# Side-chain requirements for a nanobody against Spirosoma XisI

The site considered here, on the XisI protein of Spirosoma, places exposed aliphatic and aromatic side chains beside a polar, acidic loop. A binder must cover the nonpolar surface without stripping water from polar groups that it cannot satisfy.

Target sequence: MDTKITTYSAIVTQWLDEFVTRMNGGRSSEYELIADETHHHYQVIRTGWRKDVFEYNVVFHFQIKPTGKVWLLVNNTDILVTDDLIERGIPALDIVIGFLPEFMRSYSGFAVA

Starting nanobody sequence: QVQLVETGGGLVQAGGSLRLSCVASGGDITNYVFGWFRQAPGKERDFVAGIIWNNGQTYYQDSVKGRFTISRDNAKNTVYLQMNSLKPEDTAVYYCKAVLPYYSGDDEDYDVWGRGTLVTVSS

Computed backbone of the complex, before any changes:
Amino acid sequence: MDTKITTYSAIVTQWLDEFVTRMNGGRSSEYELIADETHHHYQVIRTGWRKDVFEYNVVFHFQIKPTGKVWLLVNNTDILVTDDLIERGIPALDIVIGFLPEFMRSYSGFAVA
Amino acid sequence: QVQLVETGGGLVQAGGSLRLSCVASGGDITNYVFGWFRQAPGKERDFVAGIIWNNGQTYYQDSVKGRFTISRDNAKNTVYLQMNSLKPEDTAVYYCKAVLPYYSGDDEDYDVWGRGTLVTVSS
């Protein structure tokens, strides 16, 4: 349990950090990783001004639950992040697409809960 | 406010094909999850196929896998259901549904249904 959570936290955090680095291009701080290592919530947010509008968006939100399952709560991108997580060693049955309505989860190939 | 209109229903012979369209209007659909459902007379609405709009990932009820294909066209804000190898058991009113999954804590976080389109498959 602790080893699973530690391993999955590292995979998720590394993936998110690589995403942030790529999106900022070395010169921006618009994308930021916010991590709560106590409750295992990992977000990437984007903030910035576009003309007269302050933009604030949650780009990704993962939660690793005490069961060791990785819940994808928010994905506001066109990236298939779950494929990348599988390639990095998180089994599909340890991933829940949490924003997917419950009636679709049993058809997703991932865990229902 | 997002609104959905289905078209493409009709009468078709068994073994035939039909393509349903669901046109979304009235809002940004980028973060929506879409589904096709169907309701045969005297039955409850059953899930048929689903798609995540922003990444194109699809999901299918086992009974339609390999015969039906859900897809979307970003330029037209349209979700399609291509139905091939149709059987009389596919006869139903087909409904498009859209769900905005992450707007928690806001009263506008709700599902939207279209009015449905009738598909009749004759033997």

Numbering is sequential along each chain and follows no antibody scheme. All structures and effects described are predictions from a model, untested by experiment.

Initially, binder Val33, Phe37, Phe47, Ile52 and Tyr59 cover much of the target's hydrophobic stretch from Phe99 to Tyr107, while CDR2 also meets the polar segment from Asn75 to Asp78. Each variant is made from, and compared with, the baseline, meaning the best design so far.

## 1. Y59E

Binder Tyr59, in CDR2, rests against target Leu100, Tyr107 and Ser108. Replacing it with glutamate is predicted to be very harmful, and no reliable complex emerges. The likely cause is the cost of placing a charge against a largely nonpolar patch.

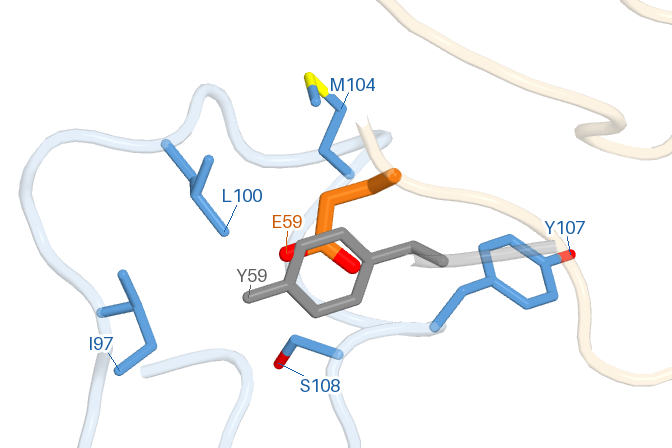
Y59E near target Leu100, Tyr107 and Ser108, with the old side chain gray, the new one orange and target residues blue. These views use one predicted model apiece and draw its polar contacts as dashes; only those that persist from model to model count as bonds in the text.

## 2. N54L

Leucine replaces CDR2 Asn54, which hydrogen-bonds to the backbone of target Asn75 and Thr77. Computed binding goes up, and the edit is kept. Leu54 lies against target Asn76 and Thr77, suggesting that covering this loop is worth more than hydrogen bonds that water could also supply.

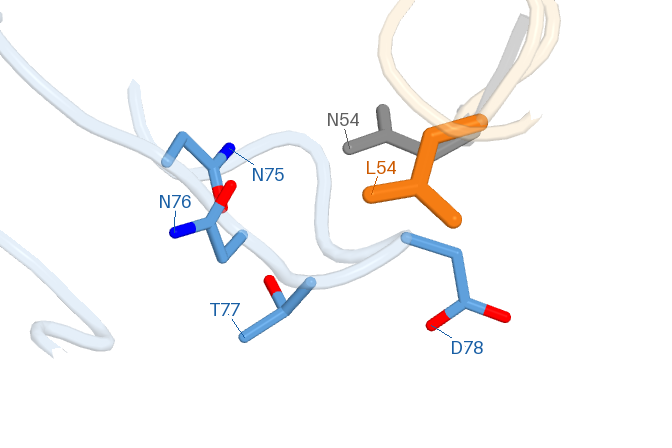
N54L beside target Asn75, Asn76, Thr77 and Asp78.

## 3. P101W+Y102H

Both edited CDR3 residues, Pro101 and Tyr102, touch target Phe99; the tyrosine also meets target Val74 and hydrogen-bonds to the Asn75 backbone. The variant is a poorer predicted binder. Trp101 reaches target Val74 and Phe99, but His102 makes no lasting contact. Losing the tyrosine's interactions or the proline's rigidity could be responsible.

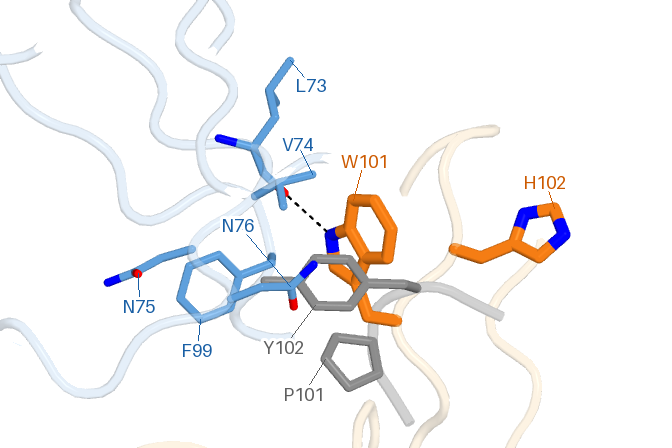
P101W+Y102H with target Val74, Asn75 and Phe99.

## 4. N31I+P101D

Isoleucine replaces CDR1 Asn31, which grazes target Asn76, and aspartate replaces binder Pro101, which contacts target Phe99. This pair comes out far behind in the prediction. Neither new residue holds a contact, and the binder shifts: its Tyr32 engages target Phe99 and Pro101, while CDR2 loses contacts with the polar loop. A carboxylate near the target's aromatic ring is a plausible cause, though not an isolated one.

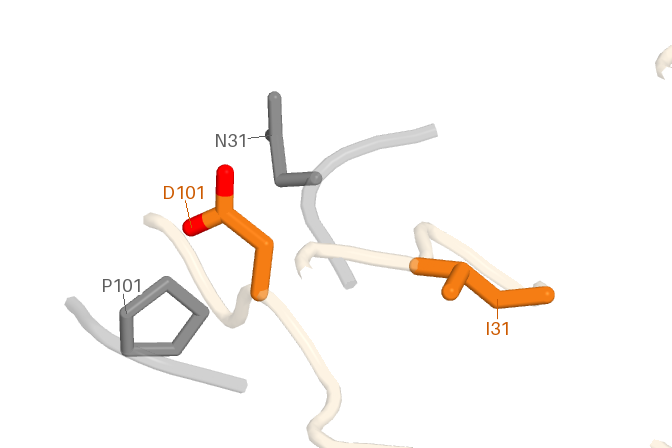
N31I+P101D, with the old binder laid onto the new pose and no target residue close enough to draw.

## 5. L54F+Y59L

Binder Leu54, against target Asn76 and Thr77, becomes aromatic, while Tyr59, against target Leu100, Tyr107 and Ser108, becomes aliphatic. Together the edits are expected to reduce affinity. Phe54 meets target Asn75, Thr77 and Phe99, and Leu59 adds target Met104. Elsewhere, binder Val33 moves from target Pro101 to Leu100, and binder Lys97 and Val99 leave target Phe103. The ring may fit the loop poorly, but either edit could be at fault.

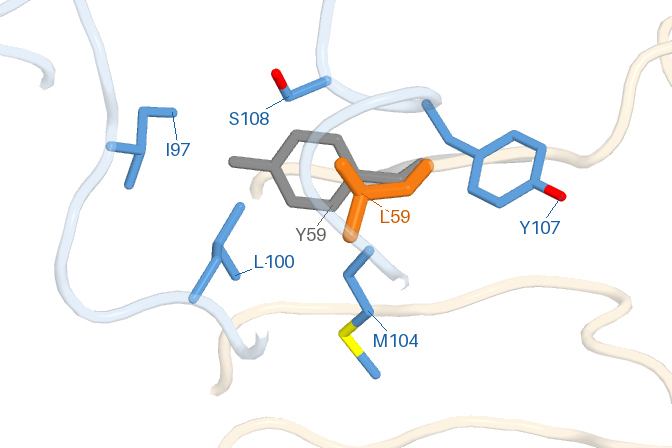
Y59L among target Leu100, Met104, Tyr107 and Ser108.

## 6. L54D+Y59G

The same binder residues, Leu54 on the polar loop and Tyr59 on the nonpolar patch, become aspartate and glycine. Computed binding falls sharply, leaving no dependable placement of the nanobody. Either edit could account for this, since glycine removes the side chain and aspartate brings negative charge near target Asp78.

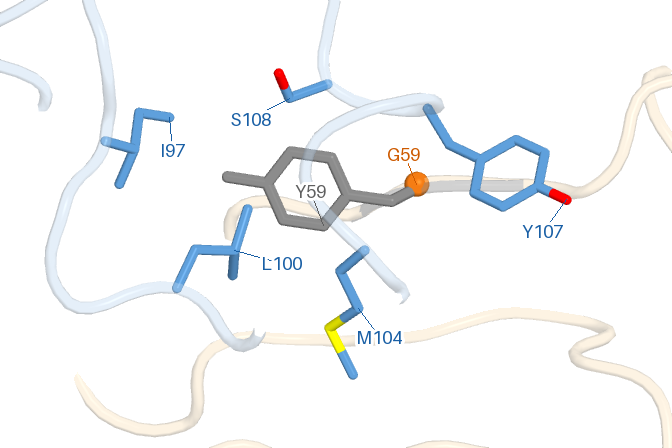
Y59G laid onto the earlier design's pose, near target Leu100, Met104 and Tyr107.

## 7. N31T+Y59L

Threonine replaces binder Asn31, at the fringe of target Asn76, and leucine replaces Tyr59 over target Leu100, Tyr107 and Ser108. The variant comes out ahead in the prediction and becomes the baseline. Thr31 remains marginal, Leu59 touches target Tyr107 and Ser108, and the contacts elsewhere change as in variant 5. Leucine may suit the target helix better, which would implicate Phe54 in that earlier loss, although a contribution from Thr31 cannot be excluded.

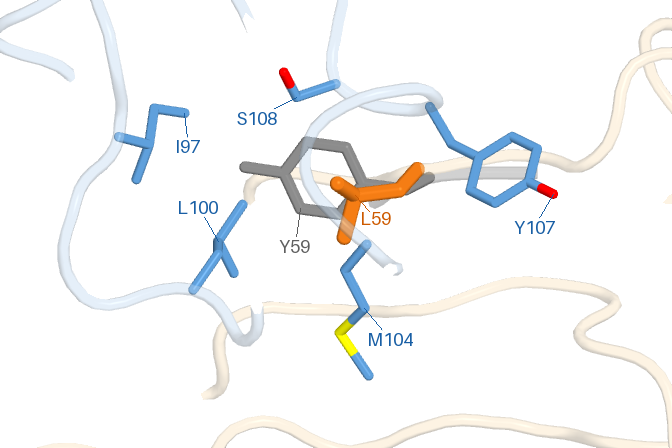
Y59L facing target Met104, Tyr107 and Ser108.

## 8. N55T+V99F

These edits alter CDR2 Asn55, which contacts target Asp78 and Leu80, and CDR3 Val99, which contacts target Pro101. They are predicted to be helpful, and both are carried forward. Thr55 retains only target Asp78, whereas binder Phe99 spans target Pro101, Phe103 and Met104; binder Val33 also gains target Phe99. Wider hydrophobic burial by the new ring is the likeliest explanation, but the edits are not separated.

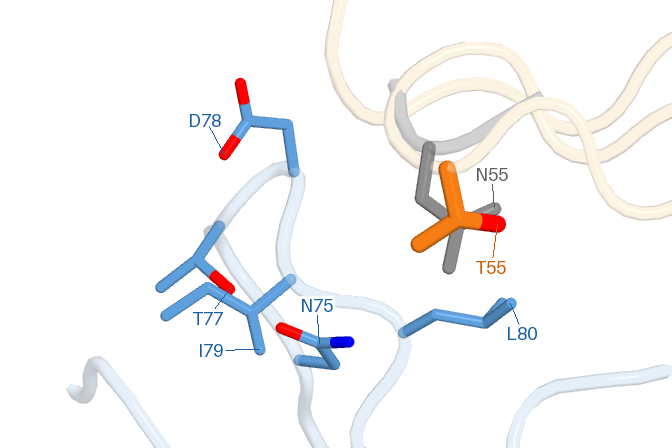
N55T near target Thr77, Asp78 and Leu80.

## 9. T30K

CDR1 Thr30, which has no persistent target contact, becomes lysine. The edit is predicted to be harmless but brings no gain, so the baseline stands. Lys30 also stays clear of the target, presumably with its charge in water.

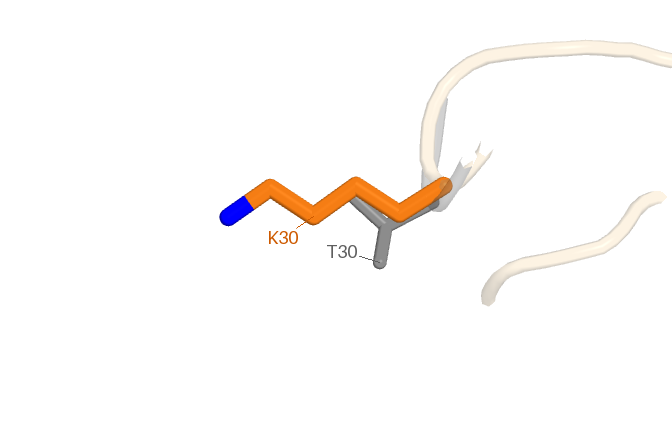
T30K, with no target residue near enough to draw.

## 10. L59Y+Y103A

Binder Leu59, now against target Met104, Tyr107 and Ser108, reverts to tyrosine, and CDR3 Tyr103, outside the interface, becomes alanine. Computed binding goes down. Tyr59 exchanges target Met104 for Leu100, Ala103 remains out of contact, and binder Val33 loses target Phe99. The larger residue at 59 may disturb neighbouring packing, though alanine could also affect the shape of CDR3.

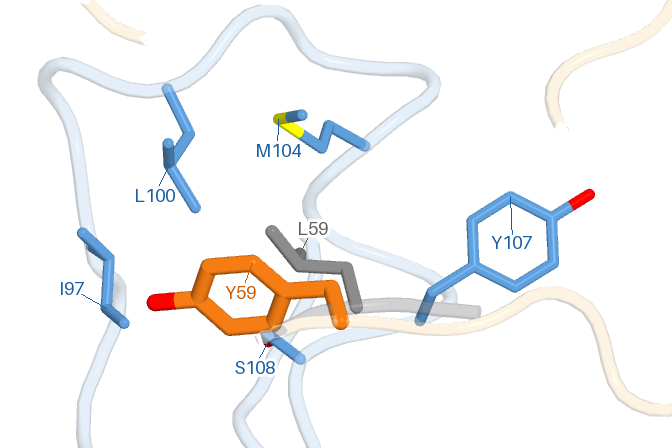
L59Y with target Leu100, Met104, Tyr107 and Ser108.

## 11. T55L+L59Y

Leucine replaces binder Thr55, beside target Asp78, while tyrosine again replaces Leu59 on the target helix. The result is a poorer predicted binder. Leu55 adds target Ile79 and Leu80, and Tyr59 adds target Leu100, but binder Val33 and Gln57 lose target Phe99 and Leu80, respectively. Both reversions thus accompany the same Val33 loss, supporting the inference that leucine fits this baseline better at 59.

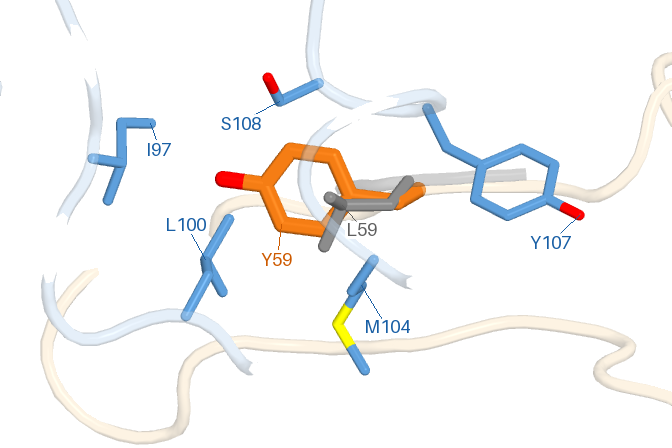
L59Y beside target Ile97, Leu100, Met104 and Tyr107.

## 12. F99G

Glycine removes the ring of binder Phe99 from target Pro101, Phe103 and Met104. This is expected to reduce affinity greatly, and the complex cannot be modelled with confidence. The single edit isolates the importance of this position, probably through lost hydrophobic burial and a more flexible CDR3.

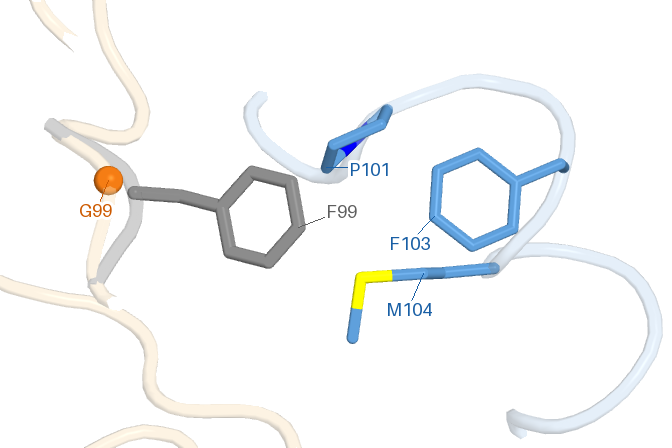
F99G laid onto the earlier design's pose, with target Pro101, Phe103 and Met104.

## 13. L54M

Methionine takes the place of binder Leu54 against target Asn76 and Thr77. Computed binding is about level, and leucine stays. Met54 touches the same residues, suggesting that either aliphatic side chain covers the loop adequately.

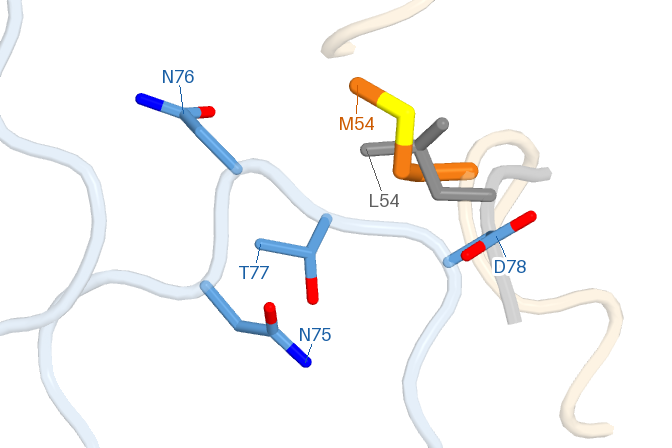
L54M alongside target Asn76 and Thr77.

## 14. T55R+Y103N

Binder Thr55, touching target Asp78, becomes arginine, and the noncontacting binder Tyr103 becomes asparagine. The prediction puts this variant far behind. Arg55 hydrogen-bonds to the backbone of target Asn75 and Thr77 and lies against Asn75, Asp78 and Leu80. Binder Leu59 gains target Leu100, while Val33 loses target Phe99. These contacts do not explain so large a loss; desolvating arginine or destabilising CDR3 might.

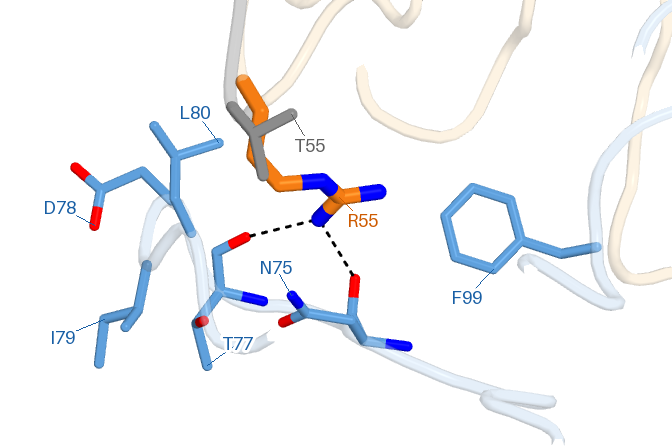
T55R near target Asn75, Thr77, Asp78 and Leu80.

## 15. F99Y+Y103F

Binder Phe99, over target Pro101, Phe103 and Met104, gains a hydroxyl, while binder Tyr103, with no stable contact, loses one. Predicted affinity is essentially unchanged, and neither edit is adopted. Tyr99 keeps the same partners, and binder Leu59 gains target Leu100. The ring therefore seems to be what matters at 99.

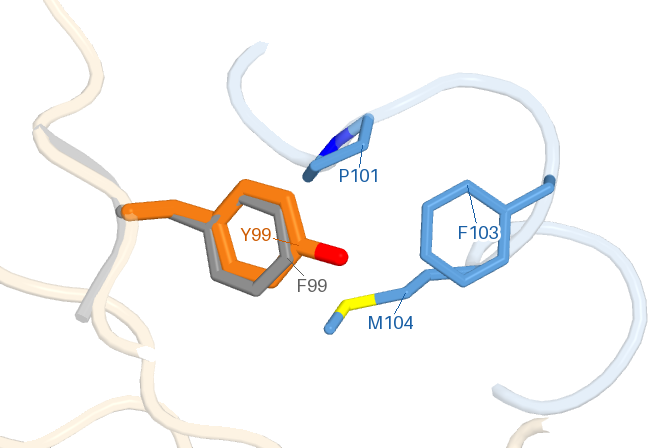
F99Y against target Pro101, Phe103 and Met104.

## 16. L59P+Y103F

Proline replaces binder Leu59, which contacts target Met104, Tyr107 and Ser108, and phenylalanine again replaces the noncontacting binder Tyr103. The variant draws level in the prediction, leaving the baseline in place. Pro59 keeps target Met104 and Tyr107 but not Ser108, so a compact nonpolar residue apparently suffices.

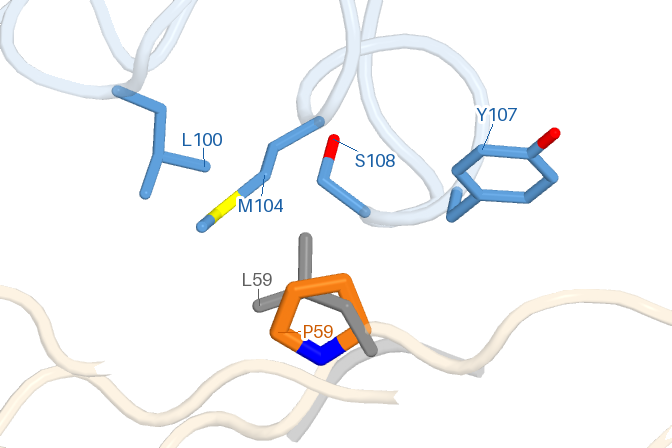
L59P near target Met104, Tyr107 and Ser108.

## The final design and the preferences of the site

The best design is variant 8, which carries N31T+N54L+N55T+Y59L+V99F. It is a far better predicted binder than the starting nanobody, and its interface is modelled with confidence.

Final sequence: QVQLVETGGGLVQAGGSLRLSCVASGGDITTYVFGWFRQAPGKERDFVAGIIWLTGQTLYQDSVKGRFTISRDNAKNTVYLQMNSLKPEDTAVYYCKAFLPYYSGDDEDYDVWGRGTLVTVSS

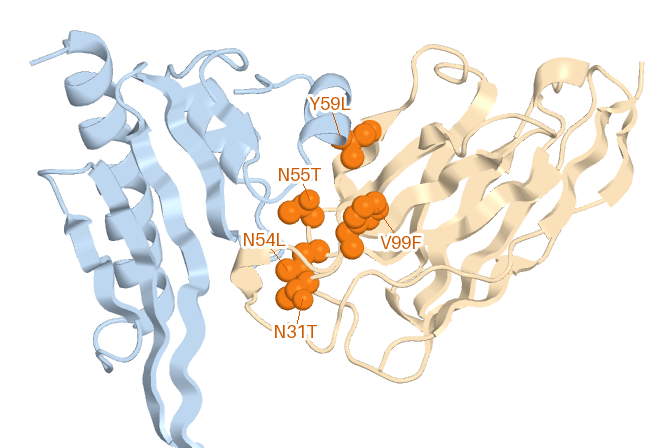
The whole final complex, with the target pale blue, the binder pale orange and side chains that differ from the start as orange spheres.

The predictions favor broad nonpolar coverage of the target from Phe99 to Tyr107. Binder Val33, Phe37, Phe47 and Ile52 supply much of it, while binder Gln57 and Gln61 hydrogen-bond to target Thr82 and Tyr107, respectively; none of these is varied here. Among the edited binder positions, 99 favors phenylalanine or tyrosine, 54 favors leucine or methionine, and 59 appears to favor leucine and tolerate proline. Paired edits give less direct support for keeping binder Thr55, Pro101 and Tyr102.

The predictions disfavor glycine at binder position 99 and glutamate at 59. With less certainty, they also warn against aspartate at 54 or 101, glycine at 59, phenylalanine at 54, and larger residues at 55, even where these touch more of the target.